# An antibody interface on a UspA domain-containing protein

The surface covered by this antibody Fv on its target, a UspA domain-containing protein, spans a β-strand, a loop and adjoining helices. It is largely acidic, interrupted by an arginine and by small nonpolar patches. All structures and binding outcomes described here come from computation, not experiment.

Target sequence: MHYFAGTASVHTTAAICDYLDERATATDTVTVVAVTPPGDPTARRDAQEALNVAPVRLATVGEINTELREDDGEPAEVLLETAAAADVDELVIASVDGISNESAAVGSTAHAVLEAATLPVVVVPGPEL

Starting Fv: VH: QVQLVQSGAEVKKPGASVKVSCKASGYILLFEPIHWVRQAPGQGLEWMGRINLVGNGIKYAPRLQDRVTMTRDTSTSTVYMELSSLRSEDTAVYYCARGLGFESRTYWGQGTTVTVSS VL: DVVMTQSPLSLPVTLGQPASISCKSSQSLLNPFGKNRLHWFQQRPGQSPRRLIYKASKRASGVPDRFSGSGSGTDFTLKISRVEAEDVGVYYCMQGLQLPFTFGQGTRLEIK

Modelled complex:
């Protein structure tokens, strides 16, 4: 299978990797994408740090790809368009982007993905606290 | 800088095939499609299809799907478009392009002129 | 396929005067996020096309602010507030909502 994951933070990538470590095998492909605004060096650095978690945590998966996309569109729009163009099997996202408040809330990106998706979507719990 | 460099002009006879290459350099996105668009002399633009450098994201325009094949070589970041059973109406400039859809920036190759004549 | 219709197809303009190009689609170009997947390209003589406007109204990097796009759904407009000599060329709208991507016929802008 080809799993496609969207992330904005190290903590979100770790949560996604916890899910994928139990499902993805040496015959599977995992692609992790981070979306940042163009021309924002801080956002770019943070996104690259988030992406770097996946190869370390998922070393036993058959193929790991990471990609940083600079785009001024909504993250959900970019994720869904990229996943569709790559013809992937499953989209994996966290319920919130990064560390959330005490309340278990569904973030705006997760909500938008679920409303617009035409492929299987798995929503993993966001990072605690 | 992102660049798309295409192979040179070709002259072909009807019934032959042509294969045009497009090499990407600079900041390369493996999952952003490279599109093929052609323009007949004095005519508008026609989308032919798209291909990712990695993965299974190949889509063809329905009008051309029986004659067009897109392939890639990920190690050289190069994609290829092959058009078979050429006709005179296939005479056109063939462009590869990246970021053609919803993206804020589009990068175009320089174009490859294919002339089909008897 | 989504049919894209441009008007006018030929647009002679006096230097310094405004220009306006219409693009109509056979169906709505709004995606589920409420964004119009309508894009404008310019092709100067002898050159590859370049993006001018994306998502109906956003200017691409390096595009002068005399270019603006407007419209939603099925009806879209590209405007040039003051035409300059380097604006000569053909202008295309394109829908990027569904495959195959389709272009308008093109509008040839010329200085009279």
């Amino acid at each position: 299978m080809h799993y496609f994951a969207g992330t904005a933070s190290v903590h979100t990538t770790a949560a996604i990797c916890d899910y994928l470590d139990e499902r993805a095998t040496a015959t599977d492909t995992v692609t992790v994408v981070a979306v940042t605004p163009p021309g924002d060096p801080t956002a770019r650095r943070d996104a690259q740090e988030a992406l770097n978690v996946a190869p370390v945590r998922l070393a036993t998966v058959g193929e790991i790809n990471t990609e940083l996309r600079e785009d001024d569109g909504e993250p959900a729009e970019v994720l869904l368009e990229t996943a569709a163009a790559a013809d992937v099997d499953e989209l994996v996202i966290a319920s919130v982007d990064g560390i959330s408040n005490e309340s278990a809330a569904v973030g705006s990106t997760a909500h938008a993905v679920l409303e617009a998706a035409t492929l299987p979507v798995v929503v993993v719990p966001g990072p605690e606290l | 800088q992102v660049q798309l460099v295409q192979s040179g002009a070709e002259v072909k006879k009807p019934g032959a095939s042509v294969k045009v290459s497009c090499k990407a350099s600079g900041y390369i996105l493996l999952f952003e499609p490279i599109h093929w668009v052609r323009q007949a002399p004095g005519q508008g633009l026609e989308w032919m299809g798209r291909i990712n450098l990695v993965g299974n994201g190949i889509k063809y325009a329905p009008r051309l799907q029986d004659r067009v094949t897109m392939t890639r070589d990920t190690s050289t970041s190069t994609v290829y478009m092959e058009l078979s059973s050429l006709r005179s109406e296939d005479t056109a400039v063939y462009y590869c392009a990246r970021g053609l859809g919803f993206e804020s920036r589009t990068y175009w190759g320089q174009g490859t002129t294919v002339t089909v004549s008897s | 396929d989504v049919v894209m219709t441009q008007s006018p197809l030929s647009l002679p303009v006096t230097l310094g005067q405004p220009a306006s190009i219409s693009c109509k689609s056979s169906q709505s170009l709004l995606n589920p996020f409420g964004k119009n997947r309508l894009h404008w390209f310019q092709q100067r003589p002898g050159q590859s096309p370049r993006r001018l406007i994306y998502k109906a109204s956003k200017r691409a990097s390096g595009v002068p602010d005399r270019f603006s796009g407007s419209g939603s759904g099925t009806d879209f407009t590209l405007k040039i507030s003051r035409v300059e000599a380097e604006d000569v060329g053909v202008y295309y709208c394109m829908q990027g909502l569904q495959l195959p991507f389709t272009f308008g016929q093109g509008t040839r802008l010329e200085i009279k």

Numbering is sequential along each chain and follows no antibody convention. Binder residues are marked heavy-chain or light-chain; unmarked residues belong to the target. Each variant is compared with the parent, the best design so far, and its substitutions are carried forward only where stated.

## The strand and its neighboring helix

Variant 1 combines heavy-chain L29S and V54K. The leucine rests against E67, while the valine only grazes E63. Predicted affinity increases greatly, and this variant becomes the parent. The serine hydrogen-bonds to E67 and the lysine forms a salt bridge with E63. Heavy-chain E32 also pairs with R69, and heavy-chain S104 bonds to D71. Better polar complementarity probably contributes, though neither substitution is isolated.

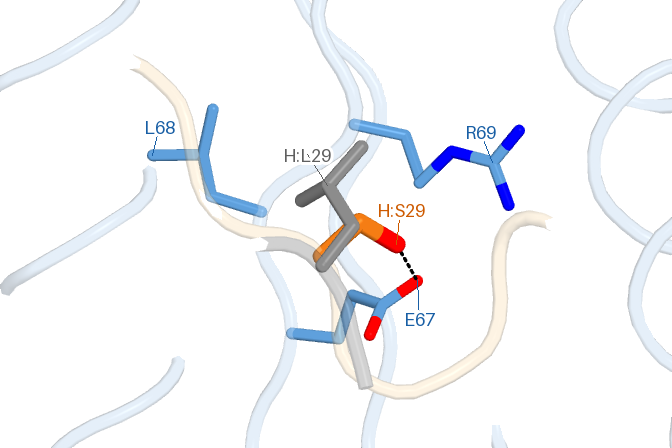
Heavy-chain L29S beside E67, L68 and R69, with the old side chain gray, the new one orange and target residues blue. Dashes in these pictures mark polar contacts in a single prediction; a bond that most other predictions lack is treated as absent in the text.

In variant 2, heavy-chain F102Q replaces a ring lying on V78 and E81, and light-chain R37Q replaces an arginine paired with E77 and E81. The result scores far below the parent. Heavy-chain Q102 touches E77 and hydrogen-bonds to E81, but light-chain Q37 scarcely reaches E77, and heavy-chain E32 loses R69. Lost aromatic packing may compound the loss of charge pairs.

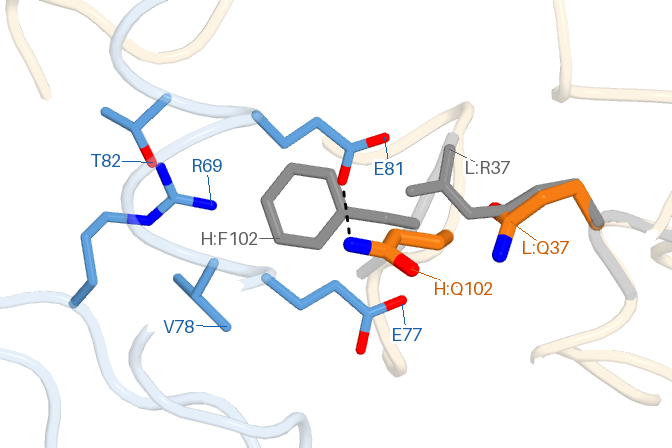
Heavy-chain F102Q and light-chain R37Q near E77, V78 and E81.

Heavy-chain N56F and E103Q, in variant 3, alter an asparagine bonded to the A86 backbone and a glutamate paired with R69. This design is predicted to bind worse. The phenylalanine contacts H2 and A86 without that hydrogen bond, and R69 loses its bridges to both heavy-chain 32 and 103, a plausible cost.

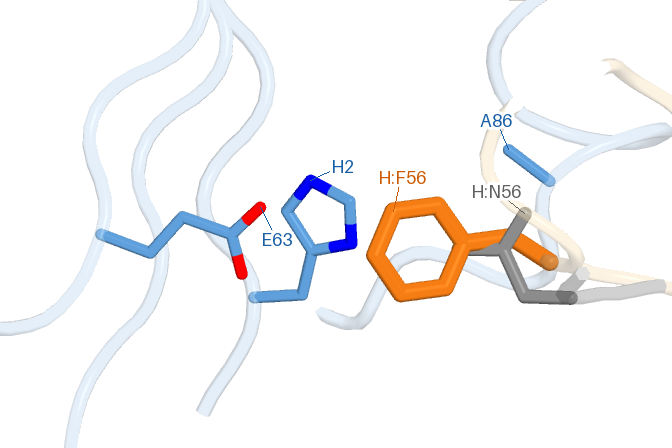
Heavy-chain N56F with H2, E63 and A86.

Variant 4 makes heavy-chain S29L, reverting the serine bonded to E67, and heavy-chain N52V, where the asparagine hardly meets A85 and A86. It comes out ahead in the prediction and becomes the parent. Leucine again lies against E67, valine settles on both alanines, and heavy-chain K54 gains packing on N65. A compact nonpolar side chain seems to suit the alanine methyl groups, although the reversion may contribute.

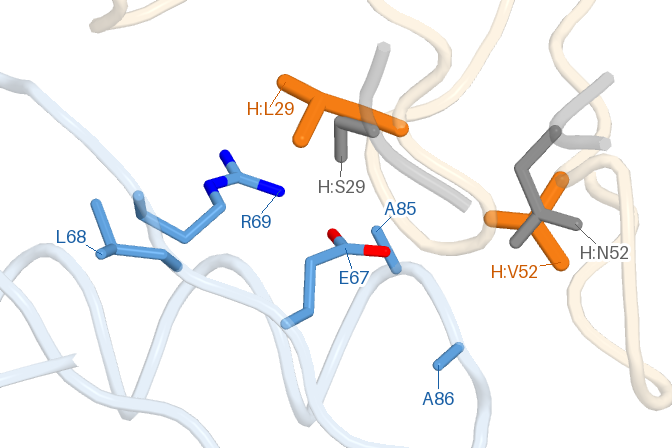
Heavy-chain S29L and N52V with E67, A85 and A86.

## Around R69 and the acidic loop

Variant 5 pairs heavy-chain L29H, at the E67 contact, with heavy-chain S104R, whose serine bonds to D71 through backbone and side chain. Predicted affinity decreases. Histidine touches E67 and R69, while arginine lies against P38. Losing the D71 bonds together with the bridge from heavy-chain E103 to R69 may outweigh these contacts.

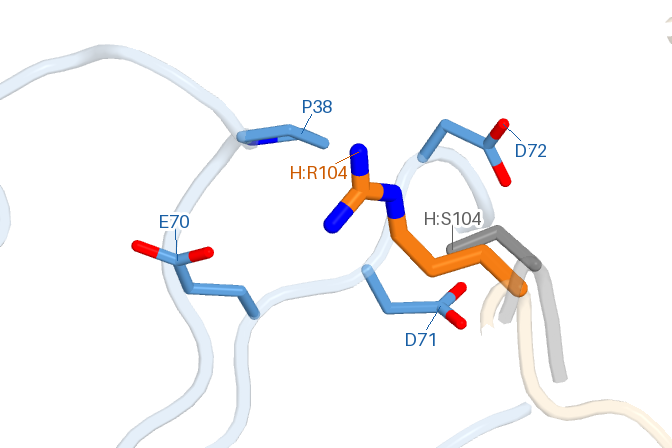
Heavy-chain S104R among P38, E70, D71 and D72.

Heavy-chain E32F and light-chain K35E form variant 6. The original glutamate pairs with R69, and the lysine sits at the fringe of E74 and E77. The combination is computed to be unfavorable. Phenylalanine touches R69 but cannot complement its charge, and the new glutamate approaches E77, which probably repels it.

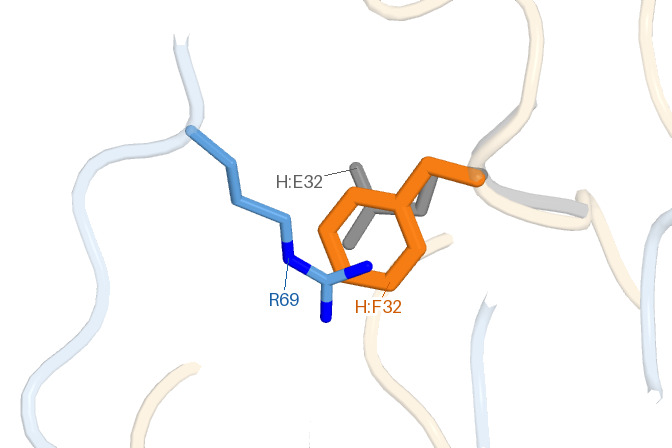
Heavy-chain E32F beside R69.

In variant 7, heavy-chain R50I and E103Y change residues that contact A85 and bridge to R69, respectively. Predicted affinity decreases sharply. Tyrosine hydrogen-bonds to R69 and T82, but isoleucine makes no lasting contact and heavy-chain V52 loses A85. Uncovering that alanine and removing a negative charge could both matter.

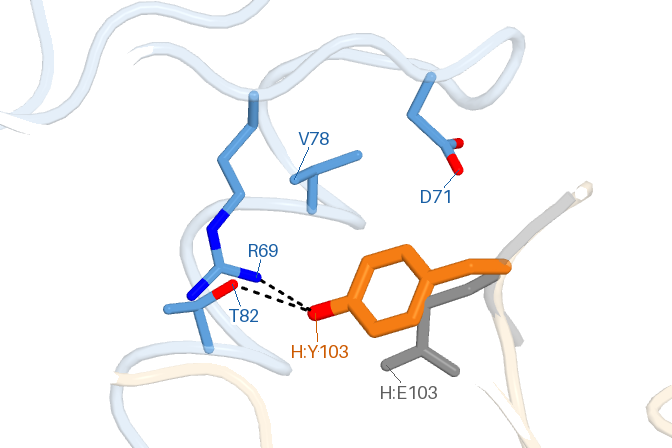
Heavy-chain E103Y with R69, D71, V78 and T82.

Variant 8 shortens a partner of R69 through heavy-chain E32D, while light-chain R37L replaces the arginine bridging E77 and E81. It scores about level with the parent, which is retained. Aspartate keeps the R69 bridge, leucine only brushes E77, and heavy-chain E103 loses its own bridge. The contacts do not explain why these losses are tolerated.

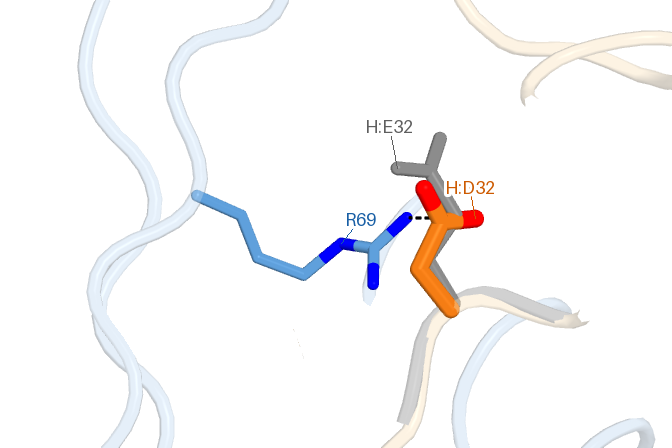
Heavy-chain E32D beside R69.

Variant 9 combines the same heavy-chain E32D at R69 with heavy-chain L30S, whose backbone bonds to E67. It is predicted to bind worse. The backbone bond and the aspartate's bridge are present, but the aspartate lacks packing on R69, and heavy-chain E103 again loses its bridge. The leucine may help shape its loop, though the contacts cannot establish this.

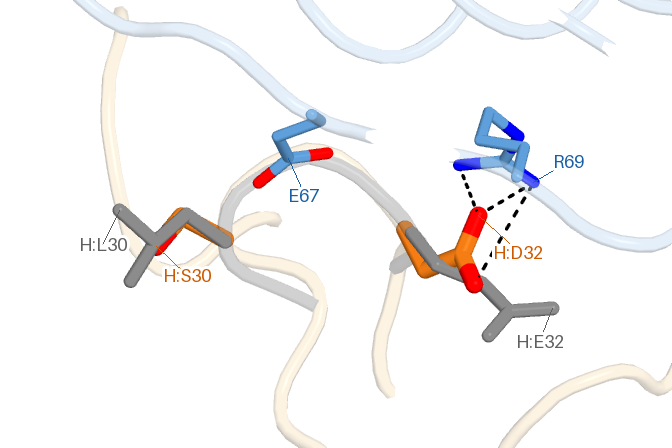
Heavy-chain L30S and E32D with E67 and R69.

## The helix face and its flanks

Heavy-chain P33M and V52L, in variant 10, enlarge a proline resting on A85 and a valine covering A85 and A86. The design comes out far behind in the prediction. Methionine still reaches A85, but leucine holds only A86, and contacts with N65, R69 and D71 thin out. The extra bulk may displace neighboring loops.

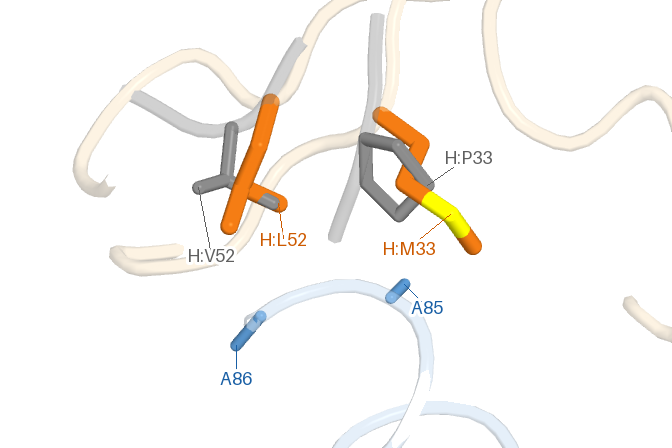
Heavy-chain P33M and V52L against A85 and A86.

Variant 11 introduces heavy-chain L29R at the E67 contact and light-chain R37K at the bridges to E77 and E81. It scores below the parent. The arginine contacts E67 and bonds to the E70 backbone but brings positive charge close to R69, a possible penalty. The lysine keeps only the E81 bridge, while light-chain K35 gains one with E74.

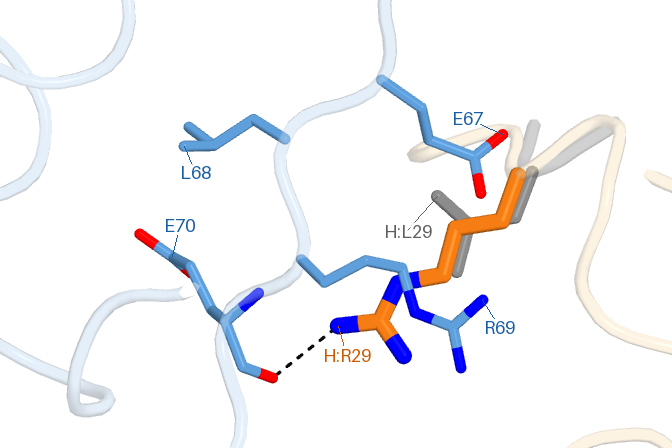
Heavy-chain L29R along E67, L68, R69 and E70.

In variant 12, heavy-chain L29S replaces the leucine on E67, and heavy-chain G57P replaces a glycine skirting A85, A86 and D87. Predicted affinity decreases. Serine bonds to E67 and proline meets the residues the glycine skirted, yet heavy-chain R50 and V52 both lose A85. Proline may distort the loop that positions them.

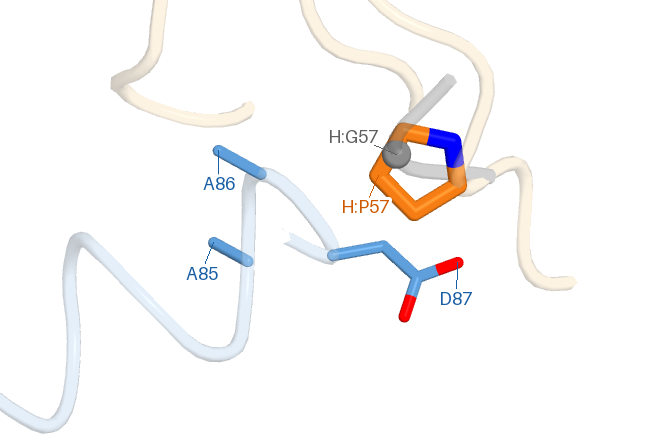
Heavy-chain G57P near A85, A86 and D87.

Variant 13 makes heavy-chain F102Y, at the ring on V78 and E81, and light-chain Y54R, at a framework tyrosine bonded to D72. Predicted affinity is essentially unchanged, and the parent stays. The new tyrosine preserves the ring's packing, touches E77 and bonds to R69, while arginine pairs with D72. These gains may offset a lost bridge at heavy-chain E103 and a lost hydrogen bond at heavy-chain S104.

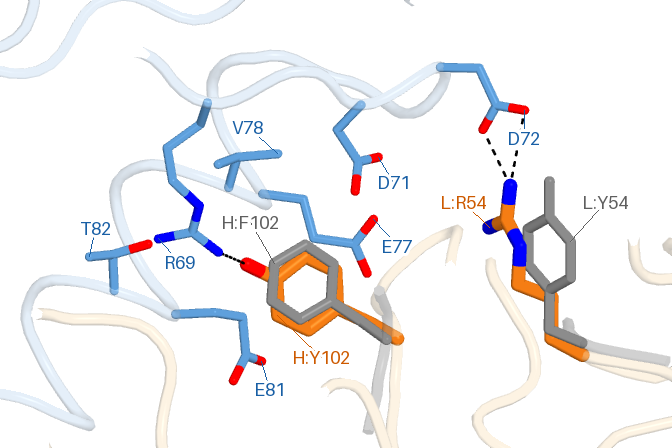
Heavy-chain F102Y and light-chain Y54R with R69, D72, V78 and E81.

Heavy-chain L29I and G57A, in variant 14, revisit the leucine on E67 and the glycine bordering A85 to D87. They are computed to be unfavorable. Isoleucine touches E67 and R69, and alanine meets A86, but heavy-chain V52 leaves both target alanines. Even an added methyl group may crowd this patch.

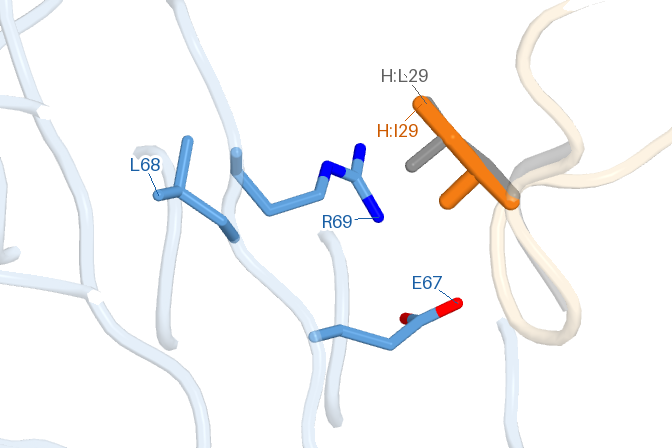
Heavy-chain L29I beside E67, L68 and R69.

Variant 15 carries heavy-chain V52Y and G57M, replacing the valine on A85 and A86 and the glycine at their edge. It is predicted to bind much worse. Both new side chains touch A85, while heavy-chain P33 and R50 lose it. Large residues probably disrupt the close fit, despite added contacts with L68, R69 and D71.

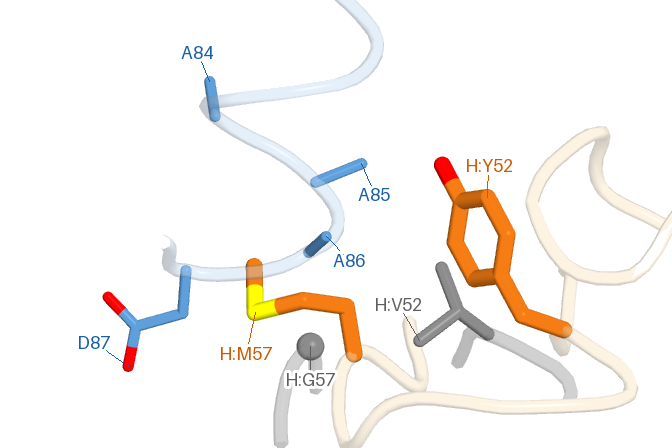
Heavy-chain V52Y and G57M around A84, A85, A86 and D87.

## The rim at E63 and P38

In variant 16, heavy-chain E32Y changes a charge partner of R69, and heavy-chain K54R changes the lysine engaging E63 and N65. It comes out behind in the prediction. Tyrosine lies against R69, and arginine retains the E63 bridge but not the N65 contacts. Heavy-chain E103 also loses its bridge, so an uncompensated R69 may be part of the cost.

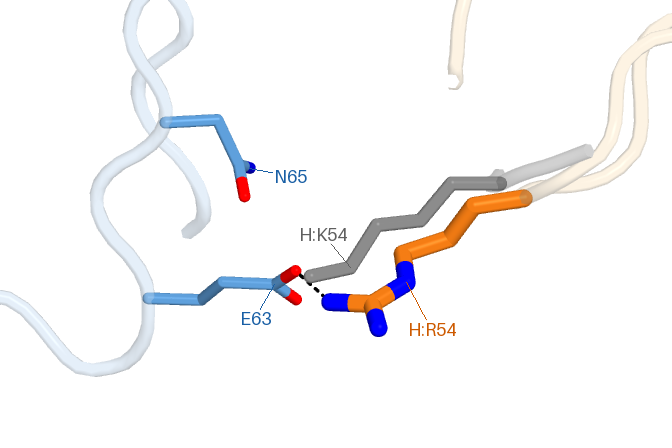
Heavy-chain K54R with E63 and N65.

Variant 17 makes heavy-chain R105K and T106S, where the arginine grazes P38 and the threonine has no persistent target contact. It scores about the same as the parent and is not adopted. Neither new residue engages the target consistently, which probably explains the indifference.

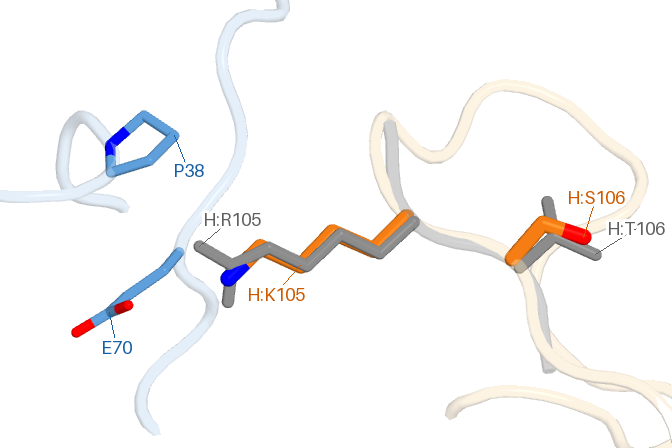
Heavy-chain R105K and T106S near P38 and E70.

## The interface as a whole

Variant 4 is the best design overall. It differs from the start only by heavy-chain N52V and V54K, is predicted to bind far better, and has a confidently modelled interface.

Final Fv: VH: QVQLVQSGAEVKKPGASVKVSCKASGYILLFEPIHWVRQAPGQGLEWMGRIVLKGNGIKYAPRLQDRVTMTRDTSTSTVYMELSSLRSEDTAVYYCARGLGFESRTYWGQGTTVTVSS VL: DVVMTQSPLSLPVTLGQPASISCKSSQSLLNPFGKNRLHWFQQRPGQSPRRLIYKASKRASGVPDRFSGSGSGTDFTLKISRVEAEDVGVYYCMQGLQLPFTFGQGTRLEIK

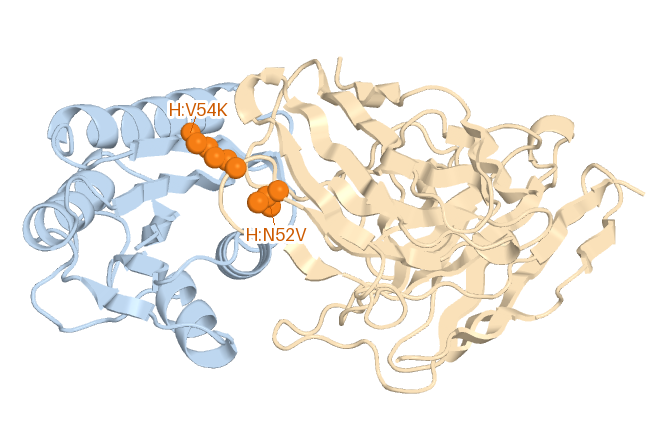
The final complex, with the target pale blue, the binder pale orange and side chains that differ from the start as orange spheres.

Because substitutions come in pairs, preferences at single positions remain inferences. Along the strand, the predictions favor lysine at heavy-chain 54 for E63 and N65, leucine at heavy-chain 29 against E67, and acidic residues at heavy-chain 32 and 103 around R69. Heavy-chain S104 supplies hydrogen bonds to D71. On the helix, they favor an aromatic ring at heavy-chain 102 and a compact valine at heavy-chain 52, with heavy-chain P33, R50 and G57 preserved around A85 and A86.

Heavy-chain F31 and light-chain F33 provide broad packing, although neither is varied. Basic light-chain residues complement D72, E77 and E81, but light-chain R37 appears replaceable in at least one setting. The predictions argue against removing negative charge near R69, placing like charges together, and adding bulk over A85 and A86, where new contacts tend to come at the expense of existing ones.